# Fitting a helical minibinder to a Hyphomicrobiales phosphotransferase

A surface built largely from alanine, threonine and aliphatic side chains offers a binder few charges to pair with. Recognition has to come mostly from shape, by covering nonpolar surface without stranding polar groups away from water. This is the problem posed by a site of helices and an adjoining loop on a phosphotransferase from Hyphomicrobiales. All structures and binding outcomes here are computed, not measured.

Target sequence: MPRESGHFHDGQLSAAAALLRRFHDATASLVQDVDSGTEVICHNDWGPPNAVFIDGLPTGIIDFDTIVPGLRLWDLGYSAFAWLDLGNPDYTGDEQIRRLFVFAKGYGSKQCSAAAIATYAIARQTALAVSGKTRGNADIAAWAESAAIWTVLNVTERLAPTGYGLIARV

Starting binder, 84 residues: MTLEEAKEKFAEKAKEIIKKGSKKITPENREKFYKEVKEIANLLEKMMDRYSKLLPEDIAAAIYNMLGDKVNEKMEELAEKYSQ

This is the structural model for those sequences.
């Protein structure tokens, strides 16, 4: 089950985002001339199970089995999905938007706005749903798809409405 | 799946739903049904503008397919609504 138990408070969210920022900044020079579509080494699985917690705060990153060159936002999207538990219906959209801004501020890049991070979270949730279908893991596929739809309706549509909420209500 | 393939899949399913639905909707609701179906299809396209601009084509295609399925479901719901 990719979903982690427990609610992470603002200090934990901010620290998790800051750790990822440091990892990205430390690896940026390794990919600078490799591909036009890369900025950093992505951890690609940054979430609570891969954090070292000391006194309740994430202080270290482990498990680099899935690292890949890529965009900061590609990694941030997955990380926001994992750390905020985007898709969990026990949260309101307003609370998750608030927590998303905490996470974005903790990362601290002007190019990685809360809205951009949420868009990439949906991309990562959708990719996970596709992967789950391909691997025959129906539970993961359904969970990830549900999380993506929840995030569209409750986060990105609230931040910048286009009309999807009208589709869901009617 | 390419973005074009996702769009073709959505369009083909939508045509099927509209054809089947038009046979059972009441005459007084027919124009309303077609109008609302067109509106939600246009909203899908408008919404996808965000994702296609920010994301690689294969990811945007996957999102289109996912949202397109939900819009197709809504079209079926509209057909049932207006068959009463």
């Amino acid at each position: 089950m990719p979903r982690e138990s427990g609610h992470f408070h603002d200090g934990q969210l901010s620290a998790a985002a800051a750790l990822l920022r440091r990892f990205h900044d430390a690896t940026a020079s390794l990919v600078q001339d490799v591909d036009s579509g890369t900025e950093v080494i992505c951890h690609n699985d940054w979430g609570p199970p891969n954090a070292v917690f000391i006194d309740g705060l994430p202080t270290g990153i482990i498990d680099f089995d899935t690292i890949v060159p890529g965009l900061r936002l590609w990694d941030l999207g997955y990380s926001a999905f994992a750390w905020l538990d985007l898709g969990n219906p026990d949260y309101t959209g307003d609370e998750q938007i608030r927590r998303l801004f905490v996470f974005a501020k903790g990362y601290g890049s002007k190019q990685c706005s809360a809205a951009a991070i949420a868009t990439y979270a949906i991309a990562r949730q959708t990719a996970l749903a596709v992967s789950g279908k391909t691997r025959g893991n129906a539970d993961i596929a359904a969970w990830a798809e549900s999380a993506a739809i929840w995030t569209v309706l409750n986060v990105t549509e609230r931040l910048a409405p286009t009309g999807y909420g009208l589709i869901a209500r009617v | 799946m390419t973005l074009e393939e996702a769009k073709e899949k959505f369009a083909e399913k939508a045509k099927e739903i509209i054809k089947k639905g038009s046979k059972k909707i009441t005459p007084e609701n027919r124009e309303k049904f077609y109008k609302e179906v067109k509106e939600i299809a246009n909203l899908l396209e408008k919404m996808m503008d965000r994702y296609s601009k920010l994301l690689p084509e294969d990811i945007a295609a996957a999102i289109y397919n996912m949202l397109g399925d939900k819009v197709n479901e809504k079209m079926e719901e509209l057909a049932e609504k207006y068959s009463q």

The binder meets the target with helix 2, helix 3 and the loop between them. Every substitution is in the binder, and each mutant is made from and compared with the template, the best design so far.

## Helix 2 and the connecting loop

The first mutant has glutamine in place of Tyr51 and tyrosine in place of Ala62, and it is predicted to bind far worse. No reliable pose emerges. In the template, Tyr51 of helix 2 lies against target Thr119 and hydrogen-bonds to target Thr156, while Ala62 of helix 3 only grazes target Thr126 and Val130. Losing one ring may leave a gap, and adding the other may crowd the interface, but the effects cannot be separated.

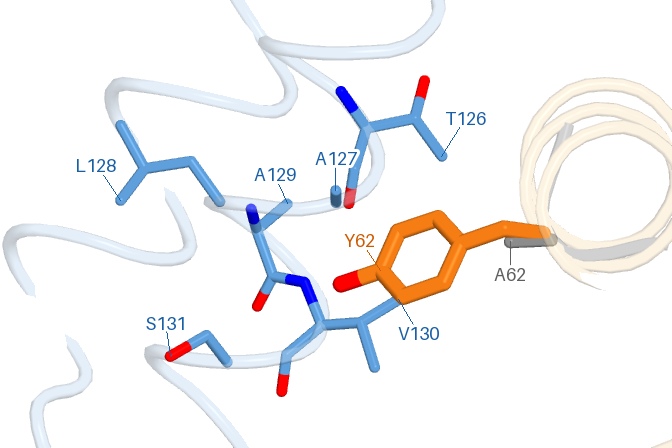
Tyrosine in place of Ala62, laid onto the template's pose near target Thr126 and Val130, with the old side chain gray, the new one orange and target residues blue. Dashes in these pictures mark polar contacts in a single prediction; some don't hold up in repeat predictions, and the text doesn't count them.

With phenylalanine in place of Leu43, the design is predicted to bind better. Leucine at this helix 2 position rests on target Gly163, whereas the ring reaches target Leu153 and Tyr164. Its broad face probably bridges the target's helix and loop more fully. This mutant becomes the template.

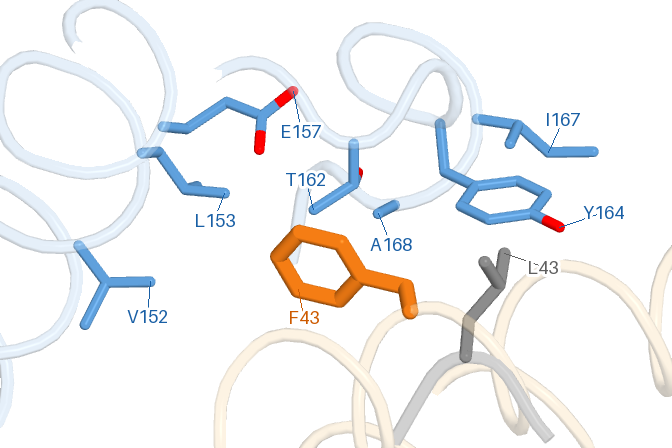
Phenylalanine in place of Leu43, with target Leu153, Thr162 and Tyr164.

Tyrosine in place of Glu36, together with methionine in place of Leu55, makes predicted binding much worse. The binder has no dependable placement. Glu36 of helix 2 has no lasting contact in the template, but Leu55, in the connecting loop, nestles against target Thr119, Tyr120 and Ala123. Flexible methionine may fill that spot less well than branched leucine, although the tyrosine could also be responsible.

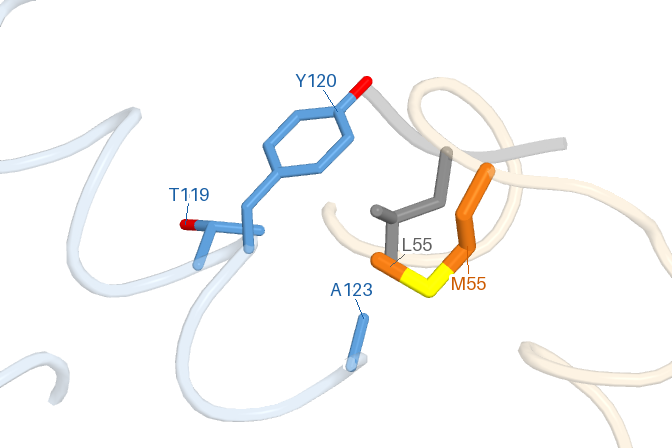
Methionine in place of Leu55, with target Thr119, Tyr120 and Ala123.

## The face of helix 3

A mutant with histidine in place of Met66 and leucine in place of Lys70 is predicted to bind far worse. Met66 lies across target Thr126, Glu145 and Ala148, and Lys70 leans on target Ile149 while forming a salt bridge with target Glu145. The mutant takes a different pose, in which neither new residue keeps hold of the target. Histidine is stiffer and more polar than methionine, and leucine cannot pair with a charge, so either could contribute.

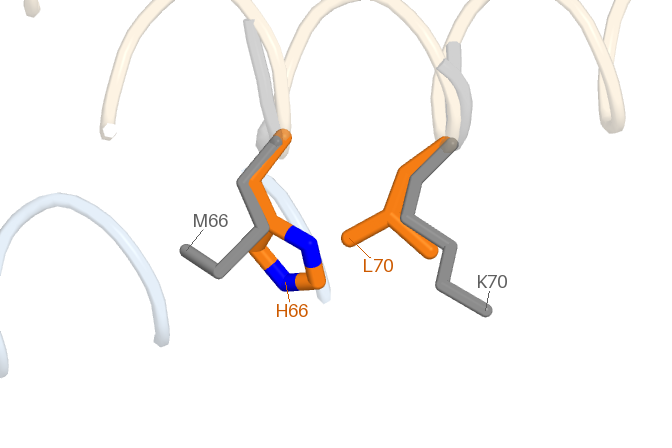
Histidine in place of Met66 and leucine in place of Lys70, with the old binder laid onto the new pose and no target residue near enough to draw.

Predicted binding is also far worse with phenylalanine in place of Ile63 and aspartate in place of Glu76. Ile63 sits against target Ile122, Ala123 and Thr126; the ring keeps Ile122 but trades the others for Val152. Elsewhere, binder Phe43 loses target Leu153, and binder Leu54 loses its backbone hydrogen bond to target Tyr120. Position 76 has no persistent contact in either form, so an oversized ring is the likelier cause, though aspartate can also weaken a helix.

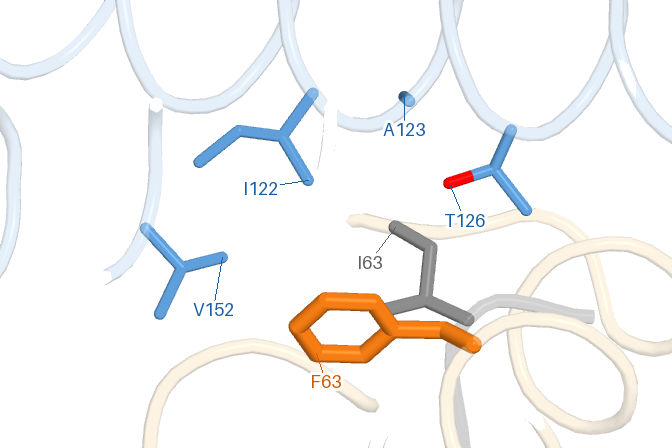
Phenylalanine in place of Ile63, with target Ile122, Ala123, Thr126 and Val152.

Glycine in place of Met47 and serine in place of Met66 give a design predicted to bind much worse. It finds no convincing pose. Met47 of helix 2 normally covers target Thr156 and Thr162, so the pair strips a long side chain from each contacting helix. Glycine may additionally loosen helix 2.

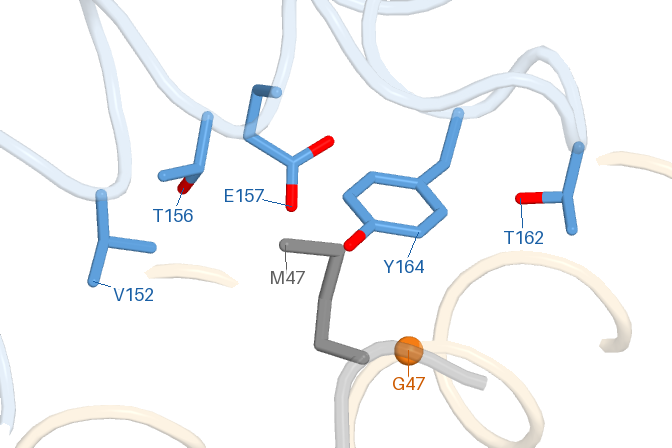
Glycine in place of Met47, with target Val152, Thr156 and Thr162.

The mutant with asparagine in place of Ile63 and tyrosine in place of Lys70 is predicted to bind far worse. Its position on the target is uncertain. Asparagine would bring a polar amide up against target Ile122, and tyrosine gives up the charge that pairs with target Glu145. Either is a plausible cost.

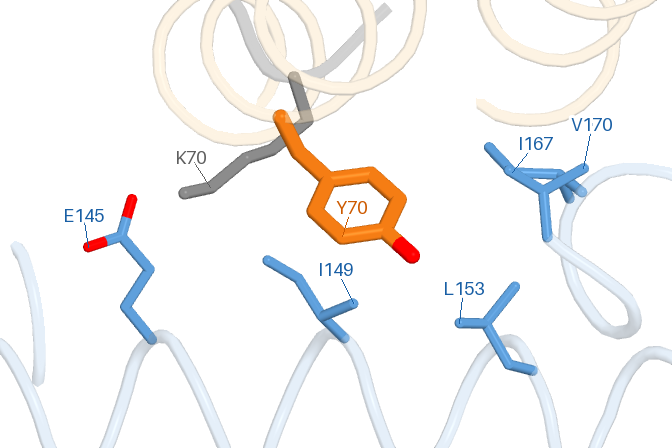
Tyrosine in place of Lys70, with target Glu145, Ile149 and Leu153.

With asparagine in place of Glu36 and aspartate in place of Met66, predicted binding is again much worse. No trustworthy pose is found. Position 36 has no stable contact to lose, whereas aspartate at 66 would replace nonpolar packing with a negative charge beside target Glu145. Repulsion is a reasonable suspect, but it is not tested alone.

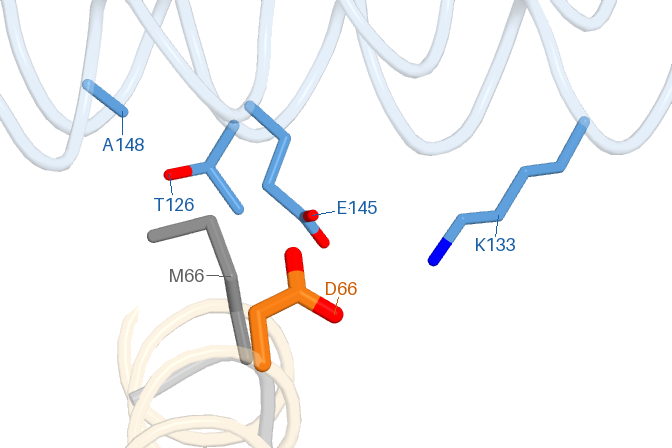
Aspartate in place of Met66, laid onto the template's pose near target Thr126, Glu145 and Ala148.

## Along helix 2 and the rim of the site

Methionine in place of Glu36, combined with aspartate in place of Pro56, is predicted to bind far worse. Pro56 only brushes target Tyr120, and neither new side chain settles on the target. Yet the pose shifts: binder Phe43 leaves target Leu153, and binder Lys46 and Met47 leave target Thr162. The substituted residues' contacts do not explain this, though proline may help hold the connecting loop in shape.

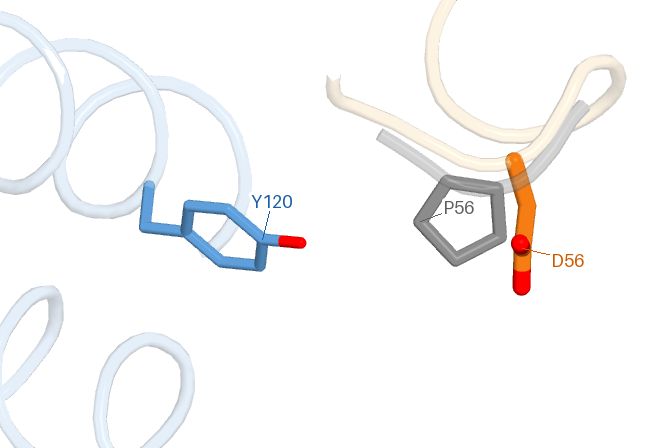
Aspartate in place of Pro56, with target Tyr120.

Glutamine in place of Met47 leaves predicted binding about the same. Packing on target Thr156 and Thr162 gives way to a hydrogen bond with target Glu157. Glutamine is close to methionine in length, and the exchange seems roughly even in this fairly polar patch. The template keeps Met47.

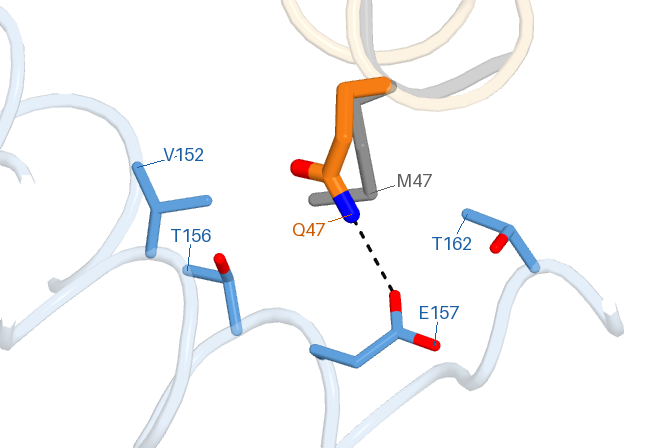
Glutamine in place of Met47, with target Thr156, Glu157 and Thr162.

The mutant with leucine in place of Ile40 and valine in place of Ala60 is predicted to bind far better. Ile40 touches target Ile167, while leucine, which branches farther from the backbone, spans both Leu166 and Ile167. Binder Glu36 also gains target Leu166, and binder Lys74 gains target Ile167. Position 60, in helix 3, has no sustained target contact before or after.

Fuller coverage of this nonpolar patch may explain the gain, but valine could help indirectly, and neither substitution is tested alone. The salt bridge from binder Lys70 to target Glu145 disappears, so it is evidently dispensable in this design. Both substitutions enter the template.

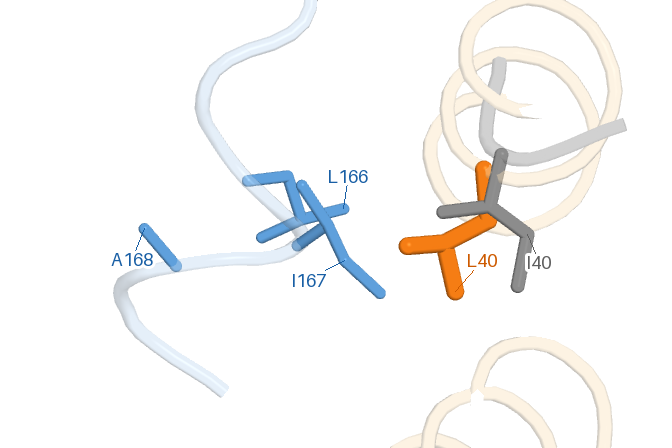
Leucine in place of Ile40, with target Leu166 and Ile167.

For methionine in place of Asn42, the prediction is essentially unchanged. Both side chains rest on target Tyr164, so a more hydrophobic residue seems to add little here. Asn42 stays.

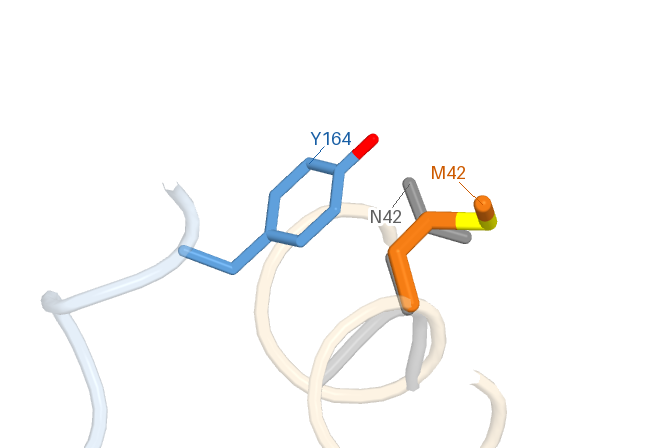
Methionine in place of Asn42, with target Tyr164.

## Packing around target Leu153 and Ile122

With isoleucine in place of Phe43, the design is predicted to bind worse. In the current template the ring touches target Leu153, Glu157, Thr162 and Ile167. Isoleucine keeps Thr162 and Ile167 and adds Gly163 and Tyr164, but loses Leu153 and Glu157. Binder Glu36 and Leu40 also let go of target Leu166, which suggests that the ring helps position its neighbors.

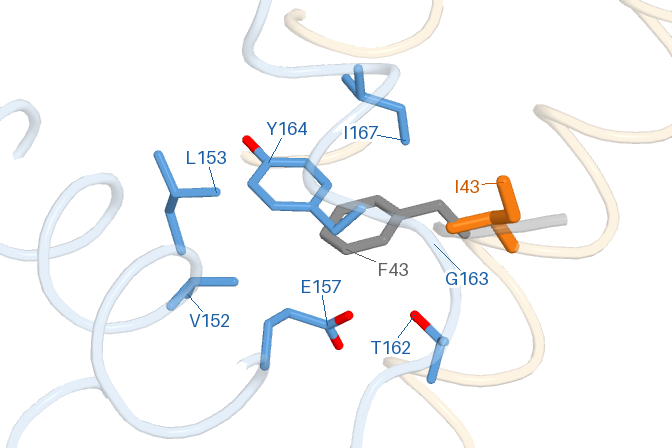
Isoleucine in place of Phe43, with target Leu153, Thr162, Gly163 and Tyr164.

Valine in place of Ile63 is predicted to bind about as well as the template. It retains target Ile122 and Thr126, while binder Met66 picks up Thr126. A slightly smaller branched side chain apparently suffices, and the template keeps Ile63.

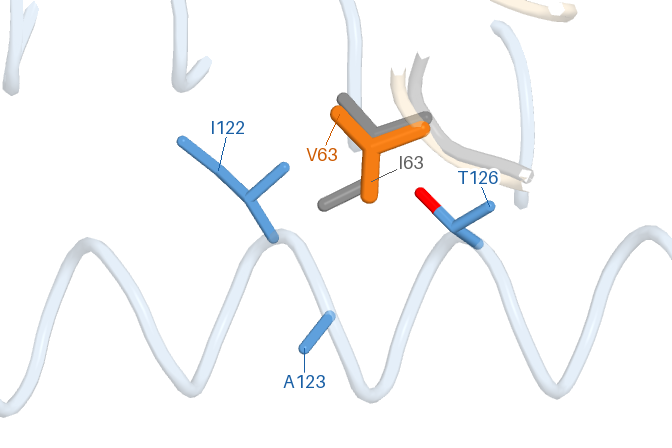
Valine in place of Ile63, with target Ile122, Ala123 and Thr126.

Putting leucine back in place of Phe43 makes predicted binding far worse. Like isoleucine, it lies on target Thr162, Gly163 and Ile167 and misses Leu153. Binder Glu39 and Asn42 lose target Tyr164, and a new salt bridge from binder Arg50 to target Glu157 does not compensate. Hydrophobicity without the ring's shape seems insufficient.

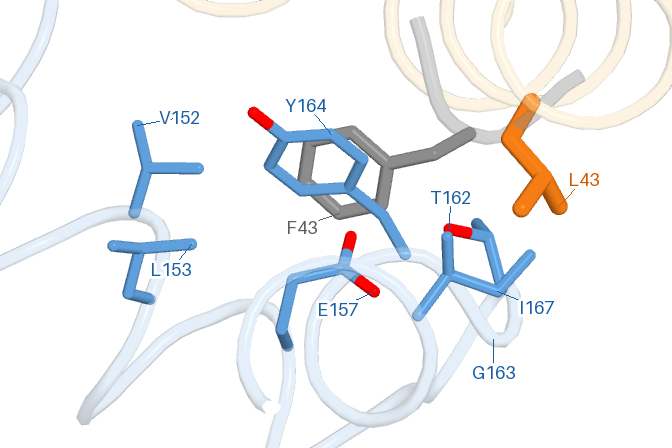
Leucine in place of Phe43, with target Leu153, Thr162, Gly163 and Ile167.

A mutant with methionine in place of Leu40 and histidine in place of Phe43 is predicted to bind worse. Methionine keeps target Ile167 but loses Leu166. Histidine hydrogen-bonds to the backbone of target Thr162, yet its smaller, polar ring no longer meets Leu153. That fits the other variants at position 43, although methionine may share the cost.

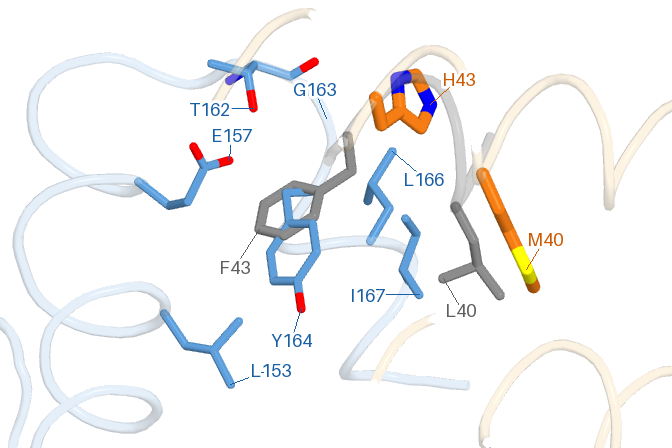
Methionine in place of Leu40 and histidine in place of Phe43, with target Leu153, Thr162, Leu166 and Ile167.

## The whole interface

The best design has leucine in place of Ile40, phenylalanine in place of Leu43 and valine in place of Ala60. It is predicted to bind far better than the starting design, and its interface is modelled with confidence.

Final binder: MTLEEAKEKFAEKAKEIIKKGSKKITPENREKFYKEVKELANFLEKMMDRYSKLLPEDIVAAIYNMLGDKVNEKMEELAEKYSQ

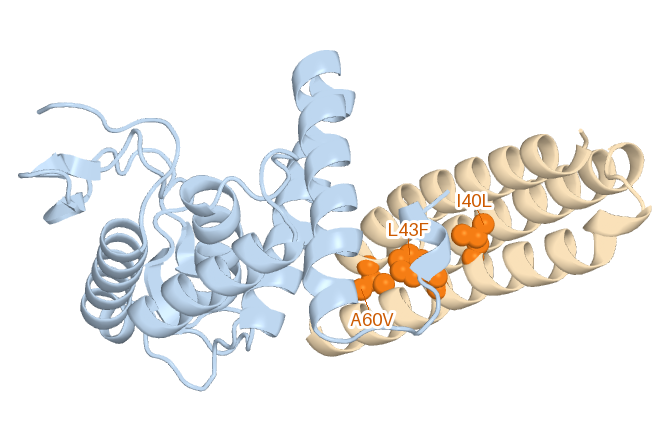
The final complex, with the target pale blue, the binder pale orange and the side chains that differ from the start as orange spheres.

The predictions favor a continuous, closely fitted, largely nonpolar face. The clearest preference is for phenylalanine at binder position 43, reaching target Leu153 and the neighboring loop; leucine and isoleucine both do less well. Leucine at 40, over target Leu166 and Ile167, is favored in combination with valine at 60.

Binder Tyr51, Leu54 and Leu55 cover the region around target Thr119, with hydrogen bonds to target Thr156 and Tyr120. On helix 3, position 63 suits isoleucine or valine against target Ile122, while Met66 and Lys70 cover target Ile149. There is latitude at 47, which accepts methionine or glutamine, and at 42, which accepts asparagine or methionine.

The predictions discourage a ring or an amide at 63, short or polar residues at 66, and replacing Tyr51, Leu55, Pro56 or Lys70, although all these warnings rest on paired substitutions. They also argue against giving up the fit at position 43 for a new hydrogen bond or salt bridge.